# Designing a minibinder against an LprI-like domain

The target is a lysozyme inhibitor LprI-like N-terminal domain-containing protein from Oceanospirillales. Its site combines hydrophobic helical surfaces with two threonine-containing loops.

Target sequence: MNKMISLLFAFVSLSAFATDAAPDCQNATTTMEINQCALLQLEMAEAEMYRYLDAALNDHEADASLVESIQLAQEAWEGYREAHCDAVYTQWRDGTIRGVMSLSCKKQLTQARTHTLWASFLITMEGESSLPEPEH

Starting binder, 66 residues: PSLRRAQESLELTPADYPQLVAYLARNNPEVRELYERGGPYSEDDKRIIIRAFFKTILGIDAFDDD

Predicted starting complex, target first:
């Protein structure tokens, strides 16, 4: 019974969807849908950033001082993102789009952070990166 | 999706359009032209601004052409 339900669910899920793109934000027209889309895009950017952060920590795992420094830099950057995008939220305080502008601010900074992590810690002087240059 | 419906959902004020134009002009050539020209913004101008807003902020580029 549970296995049959899971099998049907897996078939529908796998057969119906051949895309790895973001959820269909193209149909977001209400304020709620627009904000949900902005939040989802931020969450995807954060997941990608943490994937690159984890790779950086793993690539340097034998150097405990560097690992600690990368983690401290990440913590400081997270504080910066919060403060900067709070300023963006304040900049748009009189509009209905203040939430979307703040979420977009966080997404853009997070995407830039991912690229910085890649460039700083995932490219060696001698060779290739374990992860590709982030797409922007 | 309907660009008009999306625009109505945002509930933008007249003051929001110059602020959006200034914000969007750097990365959107059509909005840069509006920035350089200045207001007032026609309904066609507002369609350009709103389309650019969704593209830049949300990565949405598939609005119906009315």
């Amino acid at each position: 019974m549970n296995k049959m339900i899971s099998l049907l669910f897996a078939f529908v899920s796998l057969s119906a969807f051949a895309t790895d793109a973001a959820p269909d934000c193209q149909n977001a027209t209400t304020t709620m849908e627009i904000n949900q889309c902005a939040l989802l895009q931020l969450e995807m950017a954060e997941a990608e950033m943490y994937r690159y952060l984890d790779a950086a920590l793993n690539d340097h795992e034998a150097d405990a001082s560097l690992v600690e420094s990368i983690q401290l830099a990440q913590e400081a950057w997270e504080g910066y993102r919060e403060a900067h995008c709070d300023a963006v939220y304040t900049q748009w305080r009189d509009g209905t789009i203040r939430g979307v502008m703040s979420l977009s601010c966080k997404k853009q900074l997070t995407q830039a952070r991912t690229h910085t992590l890649w460039a700083s810690f995932l490219i060696t002087m001698e060779g290739e990166s374990s992860l590709p240059e982030p797409e922007h | 999706p309907s660009l008009r419906r999306a625009q109505e959902s945002l509930e933008l004020t007249p003051a929001d359009y110059p602020q959006l134009v200034a914000y969007l002009a750097r990365n959107n050539p059509e909005v840069r032209e509006l920035y350089e020209r200045g207001g007032p913004y026609s309904e066609d101008d507002k369609r350009i601004i709103i389309r650019a807003f969704f593209k830049t902020i949300l990565g949405i580029d598939a609005f119906d052409d009315d």

The structures and binding effects described here, however plausible, are computed rather than measured. Each step makes two substitutions in the best design so far and is compared with it.

## The hydrophobic middle of the site

Step 1. With L10G and Q19K, does the binder become less sticky toward the target?

Prediction: Yes, far less sticky. Binder Leu10 rests against target Ile97, and Gln19 lies against target Trp92 while hydrogen bonding to the Gln91 backbone. The variant has no reliable pose. Stripping away a hydrophobic side chain or replacing an amide with a charge could each be responsible.

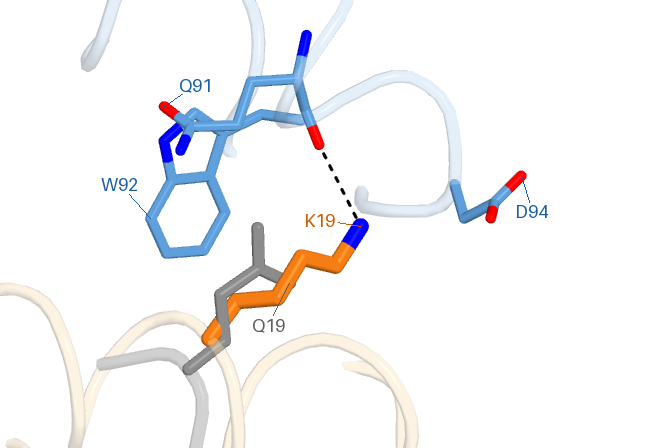
Q19K beside target Gln91, Trp92 and Asp94, with the old side chain gray, the new one orange and target residues blue. Throughout, dashed lines are the polar contacts of just the one model drawn; only those that persist from model to model count as bonds in the text.

Step 2. Do E11N and L20F improve recognition of the target?

Prediction: No, recognition worsens. Binder Glu11 only grazes target Thr96, while Leu20 nestles against target Trp92 and Ile97. The new pose is uncertain, but a phenyl ring may fit poorly in leucine's place.

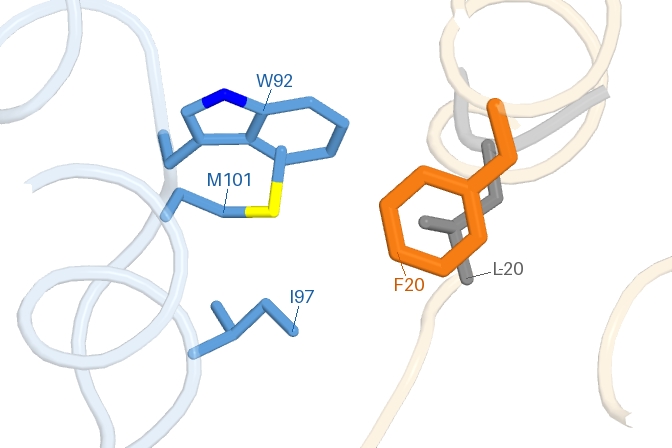
L20F near target Trp92, Ile97 and Met101.

Step 3. How does affinity change with E11Q and L58M?

Prediction: It falls. Binder Leu58 touches target Ile34 and Ala38, and its backbone hydrogen bonds to Gln41. Flexible methionine may fill this spot less well, though the variant cannot be placed reliably and losing Glu11's charge could also matter.

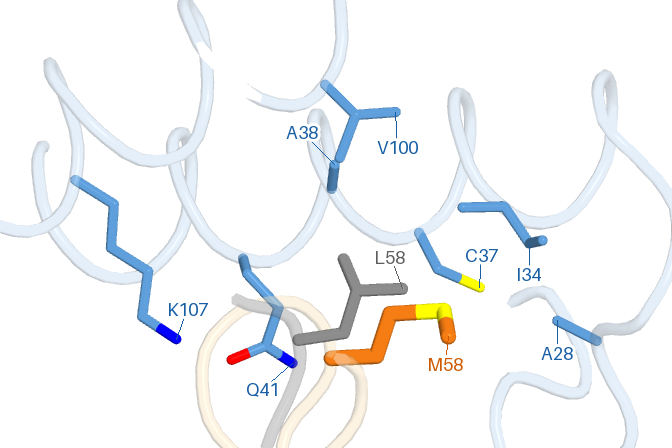
L58M near target Ile34, Ala38 and Gln41.

Step 4. Are L20I and F53V a gain or a loss for binding?

Prediction: Seemingly a loss, with no dependable pose. Binder Leu20 and Phe53 both cover target Ile97. The replacements stay hydrophobic but branch closer to the backbone, and valine is much smaller, so shape probably counts here.

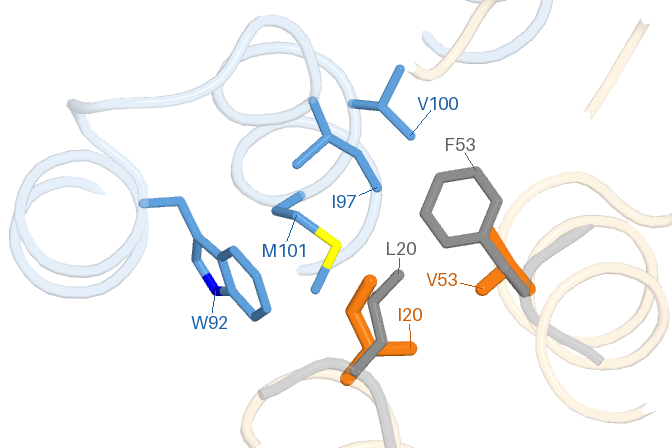
L20I and F53V near target Trp92, Ile97, Val100 and Met101.

Step 5. Does the variant with F54V and T56W bind more tightly?

Prediction: No, less tightly, and its placement is unclear. Binder Phe54 leans on target Ile34, which valine may struggle to reach. Tryptophan also adds bulk where Thr56 merely brushes target Gln108.

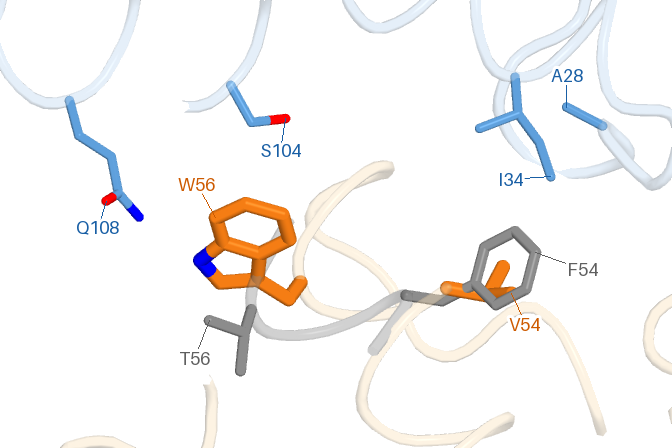
T56W and F54V near target Ala28, Ile34, Ser104 and Gln108.

## The binder's tail and second helix

Step 6. Do I60L and A62Q make the binder less sticky?

Prediction: No, about equally sticky. Binder Leu60 keeps isoleucine's contact with target Cys25, and Gln62, like alanine, hardly meets target Gln26. Binder Ser9 loses its hydrogen bond to the target's Thr31 backbone at no evident cost.

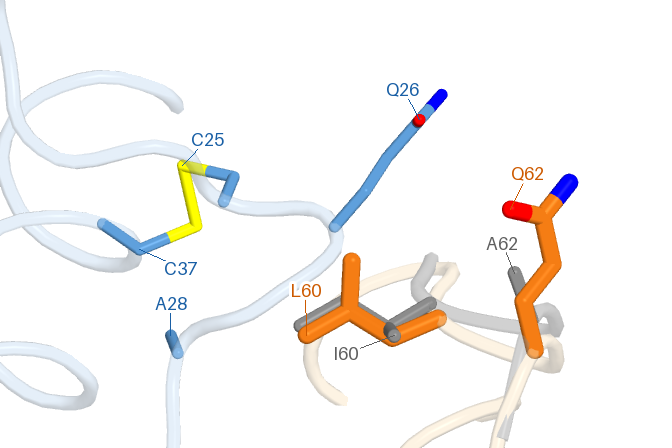
I60L and A62Q near target Cys25, Gln26, Ala28 and Cys37.

Step 7. Do Y23G and I60P improve recognition?

Prediction: No, recognition is essentially unaffected. Binder Tyr23's contacts with target Trp92 and Met101 vanish, as does Ile60's with Cys25, and binder Pro1, Ser9 and Leu10 also lose interactions. New ones may compensate: binder Asp16 reaches target Trp92, Phe53 reaches Met101, and Glu11 hydrogen bonds to Thr96.

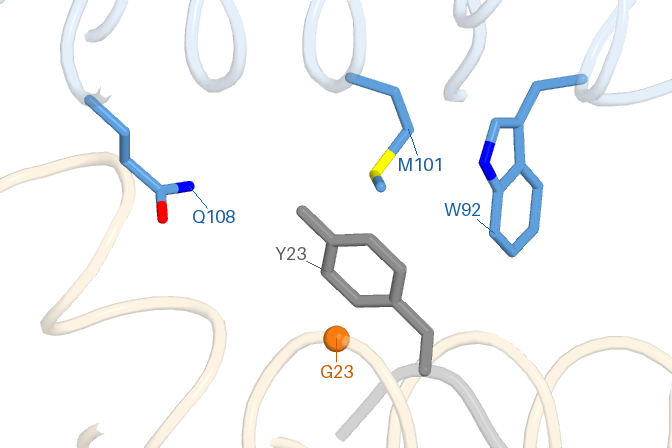
Y23G near target Trp92, Met101 and Gln108.

Step 8. What happens to affinity with L10N and Y23L?

Prediction: It falls sharply, and no trustworthy pose emerges. Since the Tyr23 ring proves dispensable in step 7, suspicion falls on binder position 10. Asparagine, like glycine earlier, offers little hydrophobic cover for target Ile97.

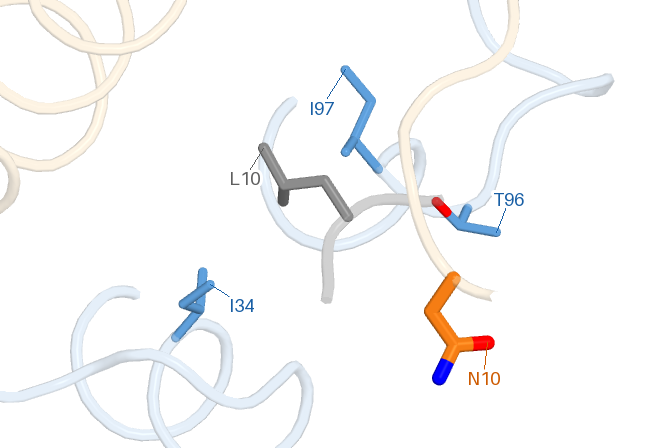
L10N near target Ile34, Thr96 and Ile97, with the variant laid onto the earlier design's pose.

Step 9. Do R47L and D65E amount to a gain or a loss?

Prediction: Seemingly a wash. Neither binder position holds a lasting target contact before or after, which may explain the tolerance. Binder Pro1 slips away from target Asn27.

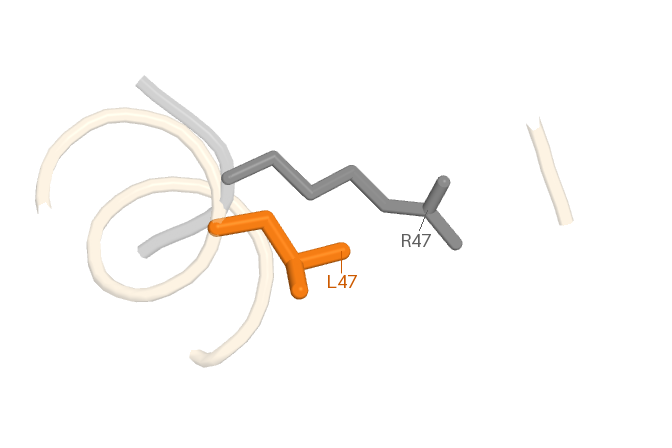
R47L, with no target residue close enough to draw.

## The threonine loop and the central face

Step 10. Do R5T and A6D make the design bind more tightly?

Prediction: No, less tightly. Binder Ala6 sits against target Thr29, which Arg5 only skims. A carboxylate may be unwelcome so close to the target, but the pose is too uncertain to tell.

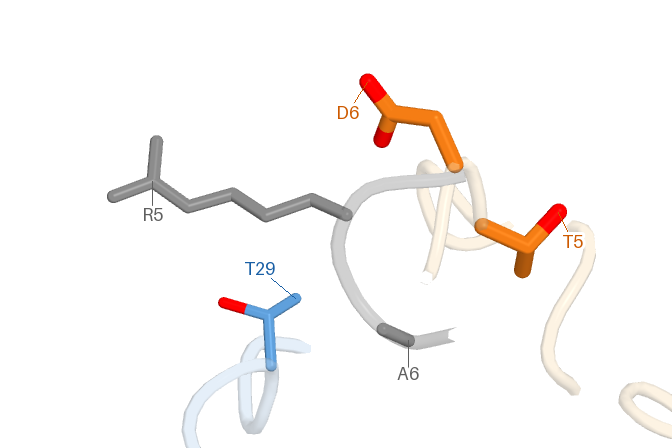
A6D and R5T near target Thr29, with the variant laid onto the earlier design's pose.

Step 11. Is the binder less sticky with Y23F and F53Y?

Prediction: Yes, less sticky, and without a settled pose. Binder position 23 keeps a ring but loses its hydroxyl, while position 53 gains one beside target Ile97. A polar group on that hydrophobic patch is a plausible cost.

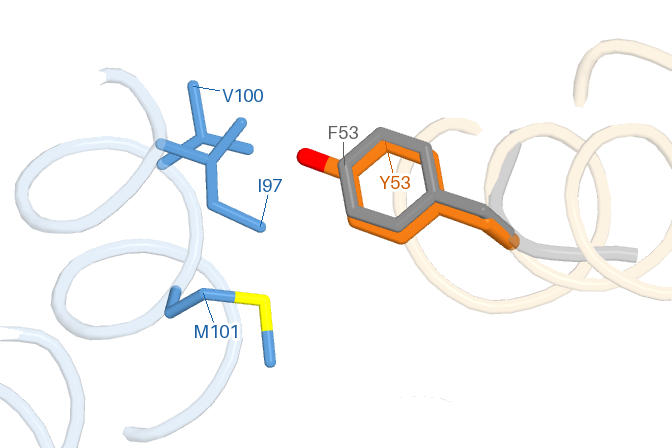
F53Y near target Ile97, Val100 and Met101.

Step 12. Does recognition improve with P1V and L20V?

Prediction: No, it worsens, and the placement is doubtful. Binder Pro1 touches target Asn27, but steps 7 and 9 lose that contact harmlessly. Leu20 is the likelier cause, since phenylalanine, isoleucine and now valine there all accompany declines.

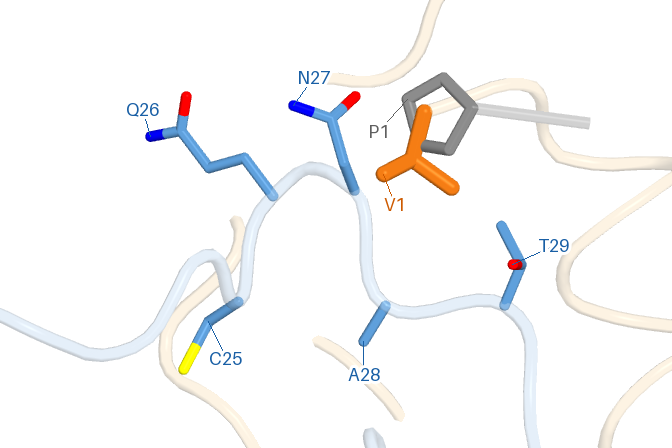
P1V beside target residues Cys25 through Thr29.

Step 13. How does affinity respond to S9Q and I57F?

Prediction: It falls. Binder Ser9 hydrogen bonds to the target's Thr29 backbone and to Thr31. Gln9 still touches this loop but keeps only some of those bonds. Phe57 retains isoleucine's contacts with target Met101 and Ser104 and its backbone bond to Lys107. Elsewhere, binder Phe53 gains target Val100, while Pro1 loses Asn27 and Gln19 loses its bond to Gln91. The larger side chains may be shifting the fit.

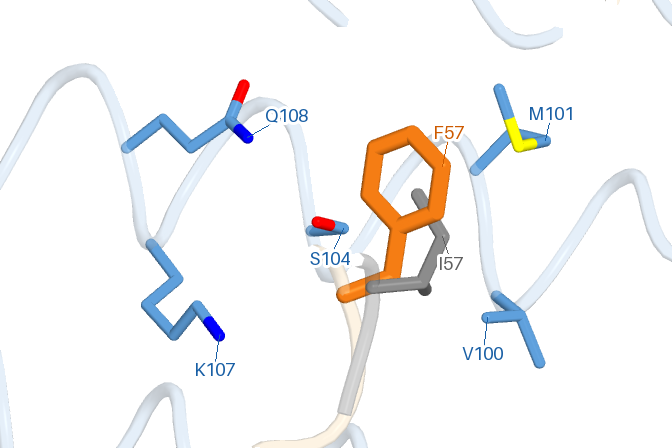
I57F near target Met101, Ser104 and Lys107.

Step 14. Are R5E and S9G a gain or a loss?

Prediction: Seemingly a gain, and both are carried forward. Binder Glu5 grazes target Thr29 as arginine does, and Pro1 now reaches it too. Gly9 gives up serine's hydrogen bonds and only brushes target Thr29 through Thr31. The contacts do not readily explain the gain, though a smaller residue may let the helix settle better.

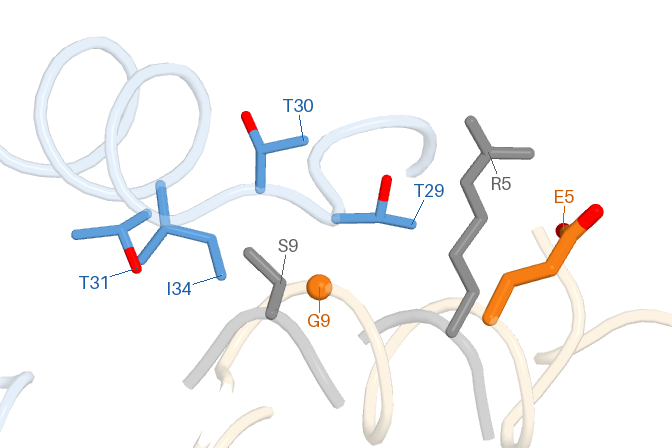
S9G and R5E near target Thr29, Thr30, Thr31 and Ile34.

## The fourth helix and the rim

Step 15. Does the variant with F54Y and D65E bind more tightly?

Prediction: Yes, far more tightly, and both are kept. Binder Tyr54 preserves the ring's contact with target Ile34 and adds a hydrogen bond to the Ala28 backbone, although Pro1 loses target Asn27. The new hydroxyl is the likely source of the gain, since Glu65 stays clear of the target and is also part of the neutral step 9.

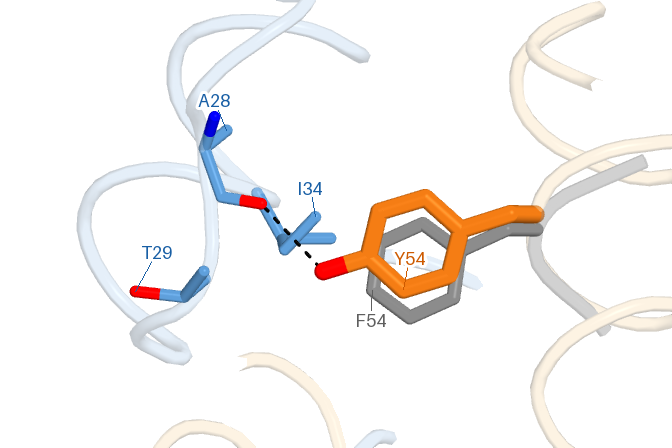
F54Y near target Ala28, Thr29 and Ile34.

Step 16. Do Y23N and Y54I leave the binder less sticky?

Prediction: Yes, far less sticky, with no credible pose. Binder Ile54 has neither the ring for target Ile34 nor the hydroxyl for Ala28, which probably matters most. Asn23 also puts a polar group where tyrosine covers target Trp92 and Met101.

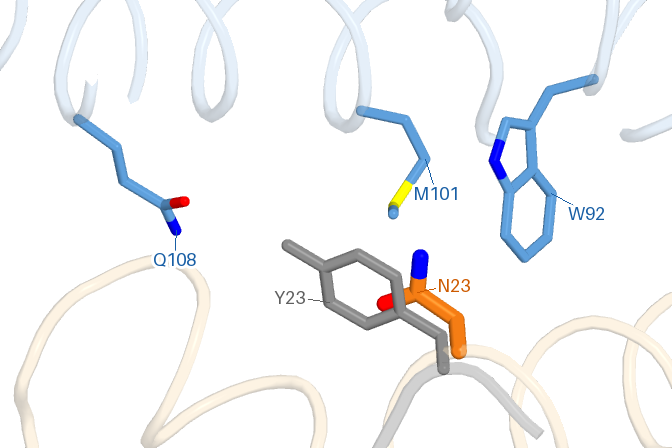
Y23N near target Trp92, Met101 and Gln108.

Step 17. Do S2T and A15V improve recognition?

Prediction: Yes, recognition improves, and both are retained. Binder position 2 still has no stable target contact, and Val15 skims target Asp94 as alanine does. Binder Pro1 regains target Asn27, but the contacts offer little further explanation.

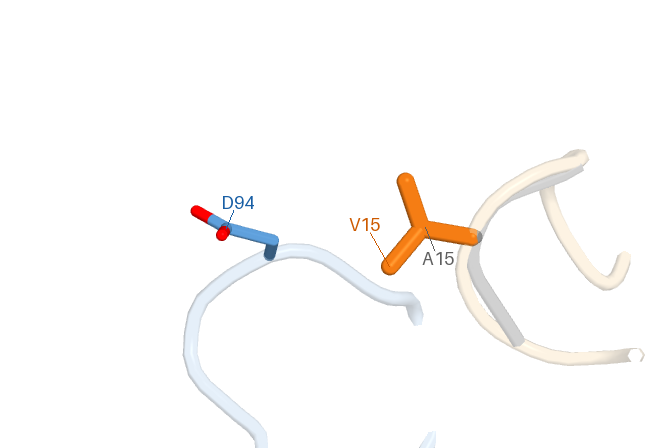
A15V beside target Asp94.

Step 18. What do T13V and E30A do to affinity?

Prediction: It falls. Binder Val13 presses on target Gly95 and Thr96, which threonine only grazes, and Val15 closes on Asp94. Binder position 30 stays off the interface. The added contact does not explain the decline; losing a hydroxyl beside a polar loop might.

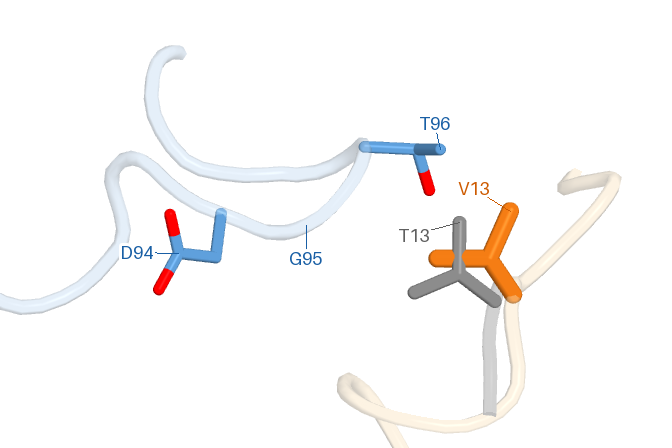
T13V near target Asp94, Gly95 and Thr96.

Step 19. Are Y35F and A62D a gain or a loss?

Prediction: Seemingly a loss. Binder position 35 stays off the target, and Asp62 keeps the backbone hydrogen bond that Ala62 now makes to target Gln26. Binder Leu10 trades its backbone bond to target Thr96 for one to Thr31, and Leu12 leaves Ile97. This shift may outweigh new contacts from binder Val15 to target Asp94 and Phe53 to Ile34.

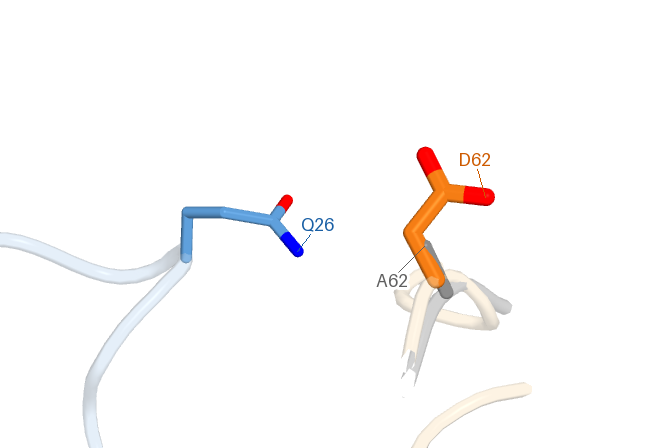
A62D beside target Gln26.

## What the target wants

The best design overall comes from step 17 and carries S2T, R5E, S9G, A15V, F54Y and D65E. It is predicted to bind far better than the start, with a confidently modelled interface.

Final binder: PTLREAQEGLELTPVDYPQLVAYLARNNPEVRELYERGGPYSEDDKRIIIRAFYKTILGIDAFDED

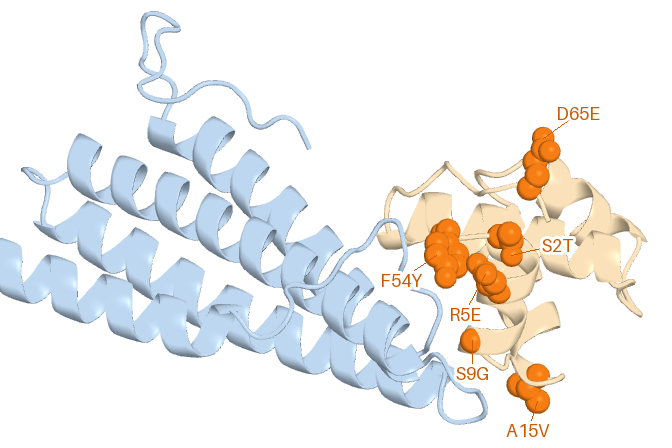
The final complex, with the target pale blue, the binder pale orange and side chains that differ from the start as orange spheres.

Because substitutions come in pairs, preferences at single positions are inferences. The predictions favor a hydrophobic center, with binder Leu12, Leu20 and Phe53 around target Ile97, and leucine kept at position 10. Binder Ile57 covers target Met101 and Ser104, and Leu58 covers Ile34 and Ala38. Position 54 does best as tyrosine, whose ring meets target Ile34 while its hydroxyl reaches the Ala28 backbone.

Around this center, binder Asp16 and Gln19 supply hydrogen bonds to target Thr96 and Gln91, and glycine at position 9 accompanies a predicted gain. Binder positions 60 and 65 appear tolerant, and Tyr23 can be spared in at least one combination.

The predictions argue against tiny or polar residues at binder position 10, reshaping Leu20 or Phe53, and small aliphatic residues at 54. They also discourage adding bulk at 9 and 57 together, or counting on extra rim contact alone to help.